The target is soluble scavenger receptor cysteine-rich domain-containing protein SSC5D from Branchiostoma floridae.

Target sequence, possibly a single domain: MICCLGTVRLVGGNSEFEGRVEINRGGVWGTICDGNWGIEEAQVVCREIGHGGAVAAFGSAHYSQGSGTIWLNNVDCAGNEDSLSTCPLLSDVTNTCTHADDAGVQCRGW

Starting nanobody binder, numbered sequentially along the chain: QVQLQESGGGLVQAGGSLRLSCAASGQTSGIYAMGWFRQAPGKEREFVALIILSDGSTYYADSVQGRFTISRDNAETTVYLQMNSLKPEDTAVYYCAAIYPLSERSNEFTFYWGQGTQVTVSS

Here is the predicted structure of the unmutated complex.
Amino acid sequence: MICCLGTVRLVGGNSEFEGRVEINRGGVWGTICDGNWGIEEAQVVCREIGHGGAVAAFGSAHYSQGSGTIWLNNVDCAGNEDSLSTCPLLSDVTNTCTHADDAGVQCRGW
Amino acid sequence: QVQLQESGGGLVQAGGSLRLSCAASGQTSGIYAMGWFRQAPGKEREFVALIILSDGSTYYADSVQGRFTISRDNAETTVYLQMNSLKPEDTAVYYCAAIYPLSERSNEFTFYWGQGTQVTVSS
């Protein structure tokens, strides 16, 4: 019954607990730009995928550039959400982004 | 509500070409992206190609990169999939999709699907 279109994974890290954040929408994996990407967003990602709390948030393709669509930019989590899909996007902010701006996280692992 | 009408499928020899069309009508304002997916017998539906309507950016599955090209008609909400160098493994029902944001500030999306058009590539 519940639609599970928002699958999250970490790619390109040195372990399963860190990497570029990629999300699945409707069967299409894509990336997130680093606009407003901070520790609050990392906390939500790490919690959603079961990797504990967040250690750090990274931008500027710290974990190398991804490919495919860029699904989101300017994600604005409070930090206590259970899923990235429930975080709103900032309004009235326009910036261009490319995969040079891909967002990543480092999770604690527990 | 949006309606999607696919056309252009058929039988083609390996190495041949086909061009699929998908015309969107009805509630077409607010479409974020349009694209093509395919489903072979006994397999899950898989992504093929996507075009973002706001800026025309295109994205492809690795299996079709360099062989397929998605494009759109700027005057109407119609997208095309030019399929070149077709292989038997491209045989599938091809579905057009229209992708909307769930709401103005939501980071979730709603997908609407056409009825599909069969593409069969013989060796």

All structures and effects on binding described here are computed, and should be read as plausible estimates that no experiment has tested.

## Candidate 1: positions 32, 105 and 107

Mutating binder tyrosine 32 to phenylalanine, arginine 105 to lysine and asparagine 107 to isoleucine makes predicted binding much weaker. No reliable pose emerges, and the starting design stays. In its CDR3, Asn107 hydrogen-bonds to target Arg25 and the backbone of Leu84 and Cys87. Isoleucine has no polar side-chain group, making it the likeliest culprit, although the other mutations could disturb Tyr32's packing on target Trp71 and Arg105's bond to target Ser91.

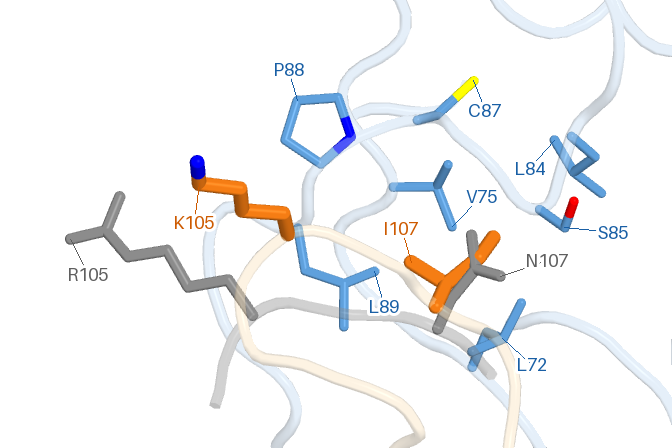
Asparagine 107 to isoleucine and arginine 105 to lysine near target Leu84, Cys87 and Leu89, with old side chains gray, new ones orange and target residues blue. Each close-up shows one of several predicted models, with close polar atoms joined by dashes; the description keeps to bonds found in a majority of the models.

## Candidate 2: positions 33 and 55

With alanine 33 to methionine in CDR1 and aspartate 55 to asparagine in CDR2, the binder outperforms the starting design in silico. Neither original residue holds a steady contact. The longer, nonpolar Met33 reaches target Trp71, plausibly a good partner for its flexible side chain, while Asn55 grazes target Asn95. Binder Ile99 also settles on Trp71 as Tyr32 moves to target Val93. Both mutations are kept.

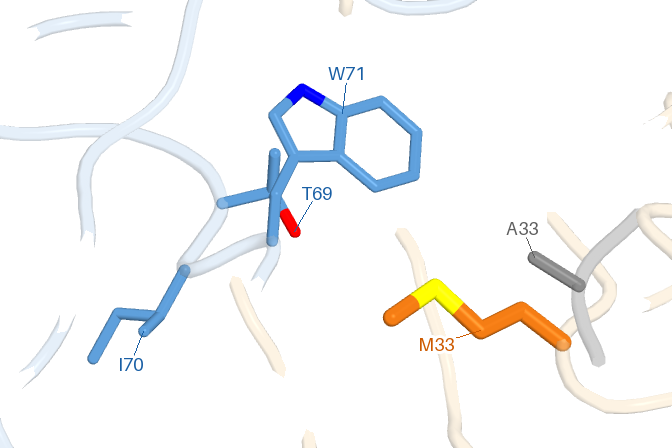
Alanine 33 to methionine beside target Thr69, Ile70 and Trp71.

## Candidate 3: positions 52, 57 and 104

Isoleucine 52 to phenylalanine, serine 57 to alanine and glutamate 104 to arginine are together expected to enhance affinity. In CDR3, Glu104 lies near the like-charged target Asp92, whereas Arg104 forms a salt bridge with it. Replacing repulsion with attraction is the clearest explanation, though it is not tested alone. In CDR2, Phe52 retains the packing on target Asn95, which Ala57 now brushes. All three are carried forward.

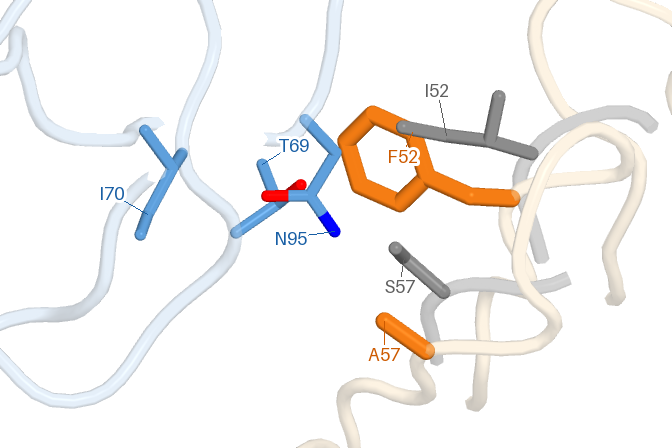
Isoleucine 52 to phenylalanine and serine 57 to alanine near target Thr69, Ile70 and Asn95.

## Candidate 4: positions 105, 109 and 110

This candidate combines arginine 105 to tyrosine, phenylalanine 109 to leucine and threonine 110 to glutamate, and is inferior by the score to the best design so far. Arg105 lies along target Leu89 to Asp92, but Tyr105 merely skims target Thr86, and binder Arg104 loses its salt bridge. The smaller Leu109 keeps target Arg25 and Trp71 while giving up Leu72 and Val93. Position 110 has no steady contact either way. The mutations are dropped.

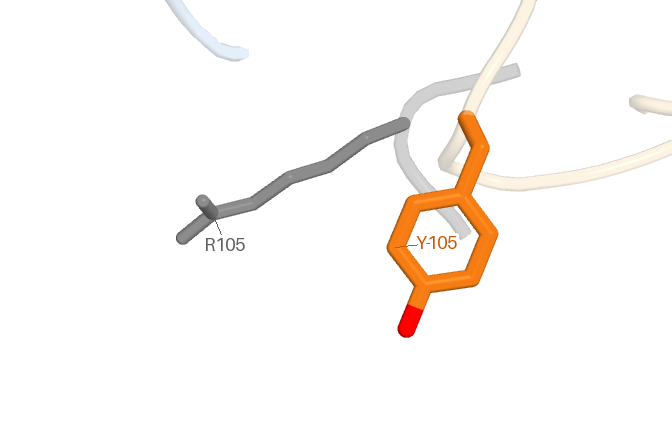
Arginine 105 to tyrosine, with the old binder superimposed on the new pose and no target residue close enough to draw.

## Candidate 5: positions 100 and 105

Pairing tyrosine 100 to phenylalanine with arginine 105 to tyrosine weakens predicted binding. Neither residue at 100 engages the target steadily. Tyr105 keeps the backbone hydrogen bond to target Leu89 but loses arginine's contacts with Leu90, Ser91 and Asp92. In this pose, a long, flexible cation seems to suit that acidic loop better than a ring. Candidate 3 remains the best design so far.

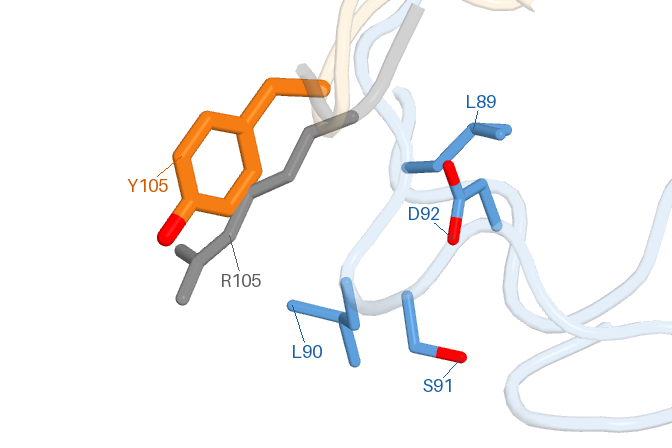
Arginine 105 to tyrosine beside target Leu89, Leu90, Ser91 and Asp92.

## Candidate 6: positions 105 and 109

With arginine 105 to tyrosine and phenylalanine 109 to leucine, the binder underperforms by a wide margin in silico and is set aside. Tyr105 leaves the target's Leu89 to Asp92 stretch for glancing contact with Thr86 and Pro88, and Leu109 holds only target Trp71. Candidate 4 differs solely by Glu110 and suffers less, suggesting that glutamate helps there without a steady contact.

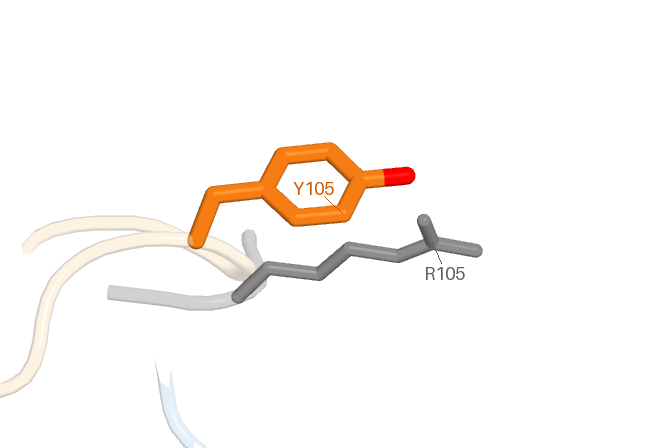
Arginine 105 to tyrosine, with the old binder overlaid on the new pose and no target residue near enough to show.

## Candidate 7: positions 101 and 109

Proline 101 to leucine and phenylalanine 109 to leucine, both in CDR3, give stronger predicted binding. The pose shifts: where Pro101 touches target Val93, Leu101 rests on target Leu89, a natural hydrophobic pairing. Binder Tyr32 joins it there and hydrogen-bonds to the backbone of target Trp71. Leu109 again keeps only target Arg25 and Trp71, so its value may depend on its neighbours. This becomes the best design so far.

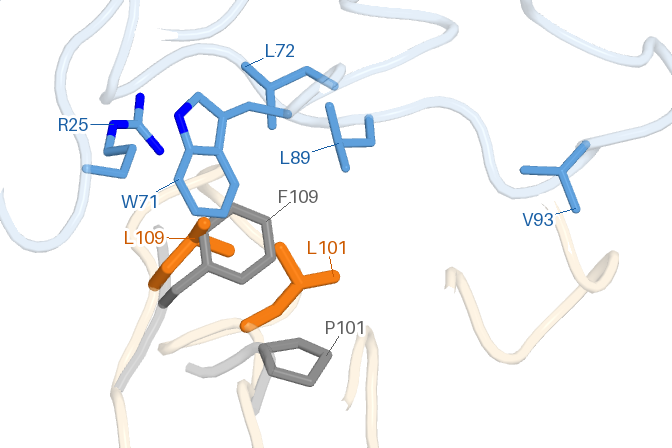
Phenylalanine 109 to leucine and proline 101 to leucine among target Arg25, Trp71, Leu72, Leu89 and Val93.

## Candidate 8: positions 54 and 106

Serine 54 to tryptophan and serine 106 to arginine are expected to reduce affinity sharply, and are not kept. Trp54 makes only marginal contact around target Val93, and Arg106 packs on target Thr86 just as serine does. Meanwhile binder Tyr32 loses both its target contacts, and Asn107 its backbone pairing with target Cys87. The added bulk may displace the binder while offering little in return.

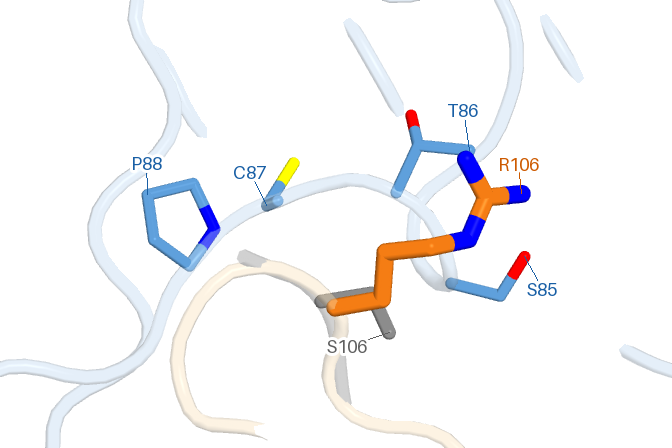
Serine 106 to arginine beside target Ser85, Thr86, Cys87 and Pro88.

## Candidate 9: positions 32 and 111

After mutation of tyrosine 32 to arginine and phenylalanine 111 to leucine, the binder is far inferior by the score. It has no dependable pose and is discarded. Two aromatic rings disappear at once: Tyr32 from target Trp71 and Leu89, and Phe111 from target Arg25, Gly26 and Trp71. Arginine probably suits the first, largely nonpolar site poorly, but the effects cannot be separated.

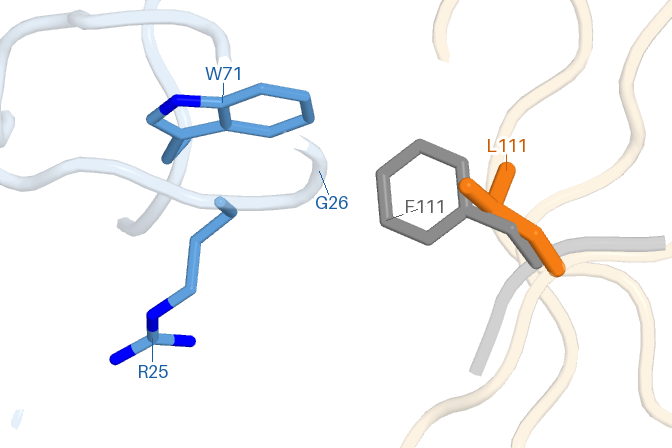
Phenylalanine 111 to leucine near target Arg25, Gly26 and Trp71, with the variant placed on the earlier design's pose.

## Candidate 10: positions 101 and 111

Leucine 101 to phenylalanine with phenylalanine 111 to valine underperforms greatly in silico. Both positions keep their partners, target Leu89 for 101 and Arg25, Gly26 and Trp71 for 111. However, binder Tyr32, Phe47 and Leu50 lose packing on target Leu89, Val28 and Trp71, respectively. Side-chain size may therefore govern how the wider interface seats. Candidate 7 stands.

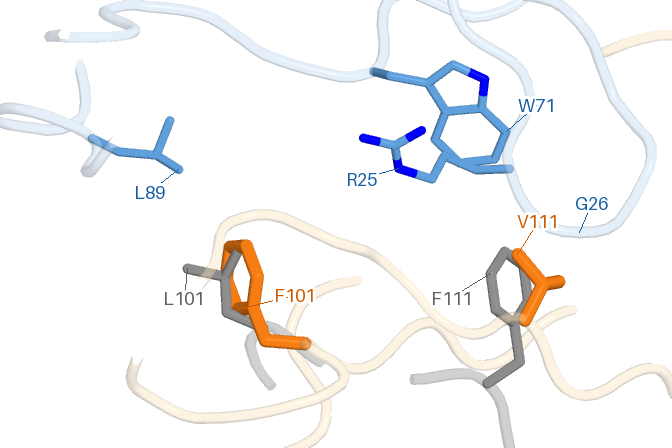
Phenylalanine 111 to valine and leucine 101 to phenylalanine against target Arg25, Gly26, Trp71 and Leu89.

## Candidate 11: positions 59 and 99

When tyrosine 59 goes to tryptophan and isoleucine 99 to leucine, predicted binding is much weaker. In CDR2, Trp59 keeps target Thr69 but loses Ile70, while Leu99 still touches target Trp71. Binder Tyr32 and Leu101 both come off target Leu89, suggesting that even conservative changes of shape can loosen this fit. Neither mutation is retained.

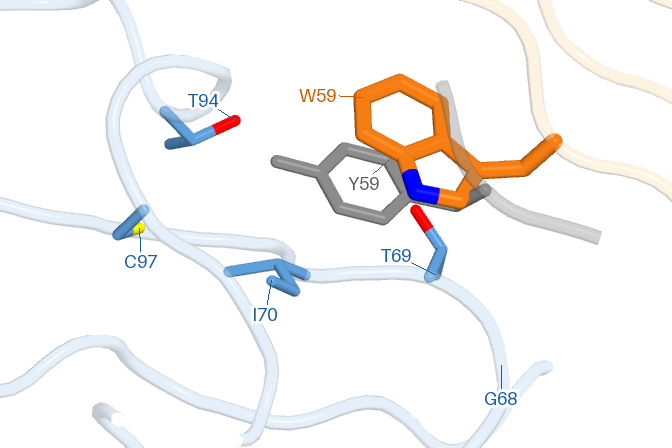
Tyrosine 59 to tryptophan near target Gly68, Thr69, Ile70 and Cys97.

## Candidate 12: positions 33 and 106

A large reduction in affinity is expected from methionine 33 to glutamate and serine 106 to threonine, which are discarded. No convincing pose is found. Glutamate would press a negative charge against target Trp71 where methionine offers nonpolar packing, a probable penalty. Threonine's extra methyl group beside target Thr86 could also contribute.

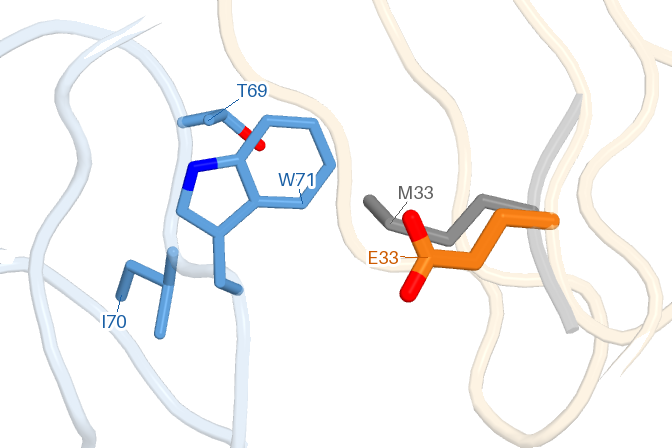
Methionine 33 to glutamate near target Thr69, Ile70 and Trp71, with the variant superimposed on the earlier design's pose.

## Candidate 13: positions 101 and 109

Mutating leucine 101 to isoleucine and leucine 109 to isoleucine yields a candidate far inferior by the score. Ile101 still meets target Leu89, and Ile109 target Arg25 and Trp71. Yet binder Tyr32 leaves Leu89 and framework Phe47 leaves target Gly68 and Thr69, losses that Arg104's restored salt bridge apparently cannot offset. Branching next to the backbone may reshape CDR3. Both leucines stay.

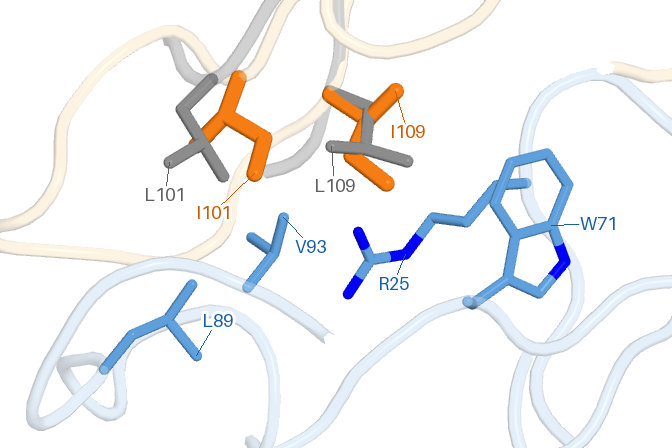
Leucine 109 to isoleucine and leucine 101 to isoleucine near target Arg25, Trp71, Leu89 and Val93.

## Candidate 14: positions 32 and 111

Tyrosine 32 to glutamine and phenylalanine 111 to leucine weaken predicted binding severely, and are dropped. Gln32 has no steady contact in place of tyrosine's hydrogen bond and packing, while Leu111 loses target Gly26. Binder Leu50 also separates from target Thr69 and Trp71. As in candidate 9, at least one of the two rings seems important.

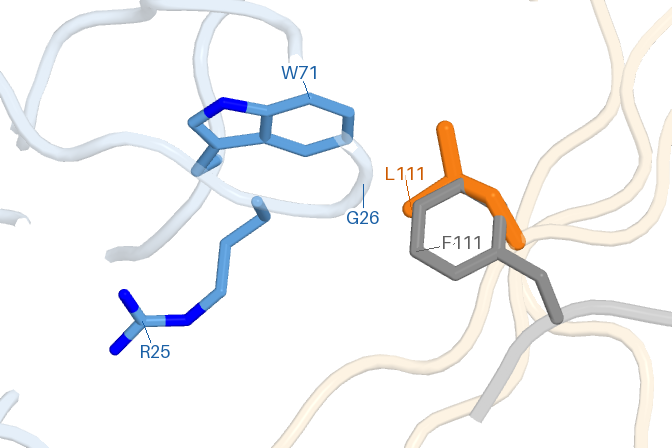
Phenylalanine 111 to leucine beside target Arg25, Gly26 and Trp71.

## Candidate 15: positions 105 and 110

The combination of arginine 105 to tyrosine and threonine 110 to glutamate outperforms the best design so far in silico, and both are adopted. The contacts do not explain the gain: either residue at 105 only skims target Thr86, Cys87 and Pro88, and 110 has no steady partner. In the shifted pose Arg105 has already lost its extensive contacts, which may be why replacing it is now tolerated.

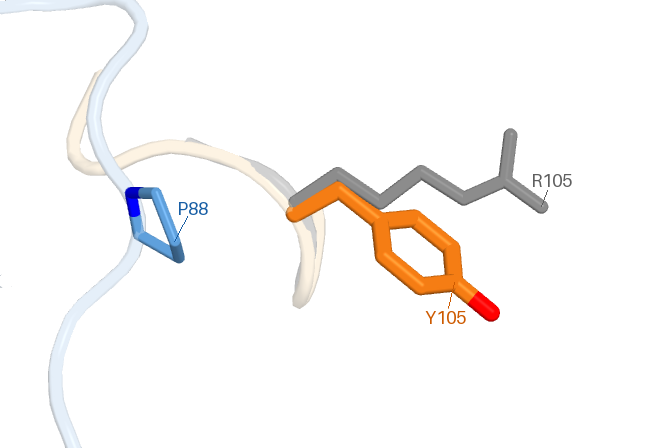
Arginine 105 to tyrosine near target Pro88.

## Candidate 16: positions 32 and 109

With tyrosine 32 to threonine and leucine 109 to isoleucine, affinity is expected to fall steeply. Thr32 is presumably too short to reach target Leu89 or the Trp71 backbone. Ile109 keeps target Arg25 but loses Trp71, as does binder Ile99, so packing around that tryptophan thins from several sides. Candidate 15 remains the best design so far.

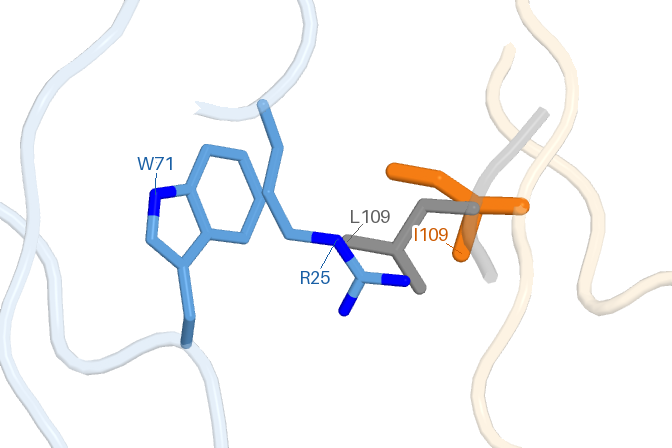
Leucine 109 to isoleucine beside target Arg25 and Trp71.

## Candidate 17: positions 55 and 109

Asparagine 55 to tyrosine, together with leucine 109 to phenylalanine, underperforms markedly in silico and is not kept. Asn55 hydrogen-bonds to the backbone of target Asn95 and packs on Thr96, whereas Tyr55 trades both for target Val93. Phe109 regains target Leu72, but binder Asn107 loses its backbone pairing with target Cys87. The new packing appears to be poor compensation for these hydrogen bonds.

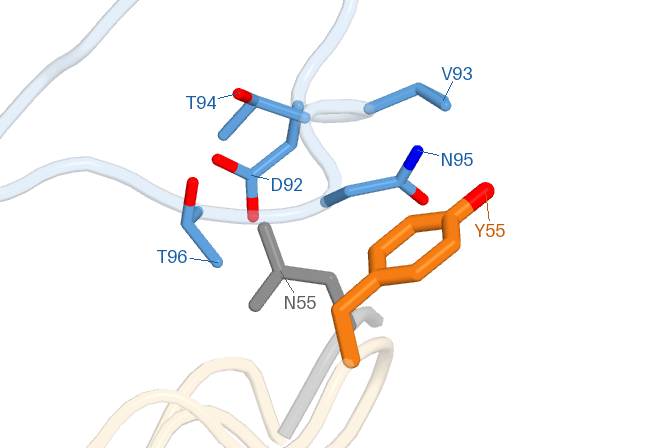
Asparagine 55 to tyrosine along the target loop from Asp92 to Thr96.

## Candidate 18: positions 100 and 102

Tyrosine 100 to phenylalanine and leucine 102 to valine leave predicted binding essentially unchanged. Neither CDR3 position contacts the target steadily before or after, which probably explains the tolerance. The mutations are not carried forward.

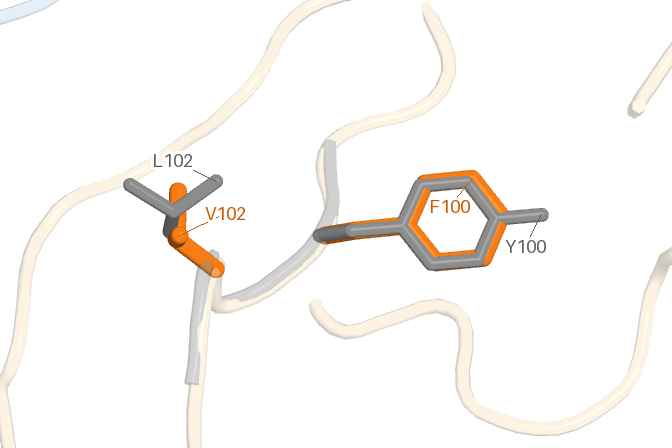
Tyrosine 100 to phenylalanine and leucine 102 to valine, with no target residue close enough to draw.

## What the predictions favor

Candidate 15 is the best design overall, with a confidently modelled interface and far stronger predicted binding than the start. It combines the mutations of candidates 2, 3, 7 and 15.

Final sequence: QVQLQESGGGLVQAGGSLRLSCAASGQTSGIYMMGWFRQAPGKEREFVALIFLSNGATYYADSVQGRFTISRDNAETTVYLQMNSLKPEDTAVYYCAAIYLLSRYSNELEFYWGQGTQVTVSS

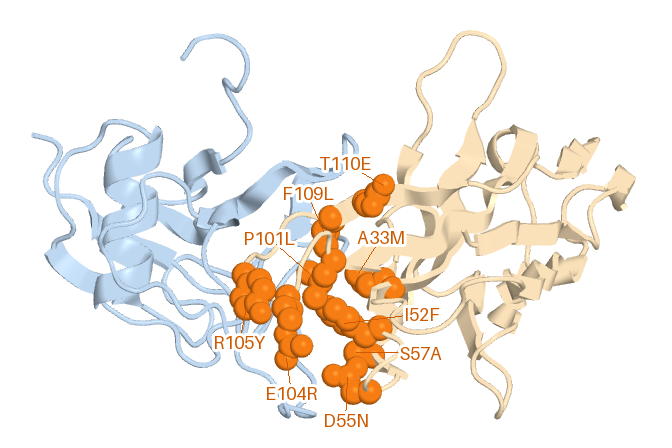
The final complex, with the target pale blue, the binder pale orange and side chains that differ from the start as orange spheres.

The predictions favor a nonpolar enclosure for target Trp71, built from binder Met33, Leu50, Ile99, Leu109 and Phe111, with the last two also covering target Arg25. Binder Tyr32 supplies both a hydrogen bond to the Trp71 backbone and a ring that joins Leu101 on target Leu89. Framework Phe37 and Phe47 cover target Val28.

The preferred polar anchors are compact amides: binder Asn107 for target Arg25 and the backbone at Leu84, Ser85 and Cys87, and binder Asn55 for the backbone of target Asn95. Binder Tyr59 packs on target Thr69 and Ile70 and bonds to the Cys97 backbone. Tyr105 with Glu110 is favored in the final pose, for reasons the contacts leave open.

Because mutations are tested in groups, the cautions are inferences. The predictions argue against charge at binder position 33, an acid at 104 near target Asp92, loss of the rings at 32 and 111, isoleucine at 101, 107 or 109, and added bulk at 54, 55, 59 or 106. Positions 100 and 102 appear to accept conservative change.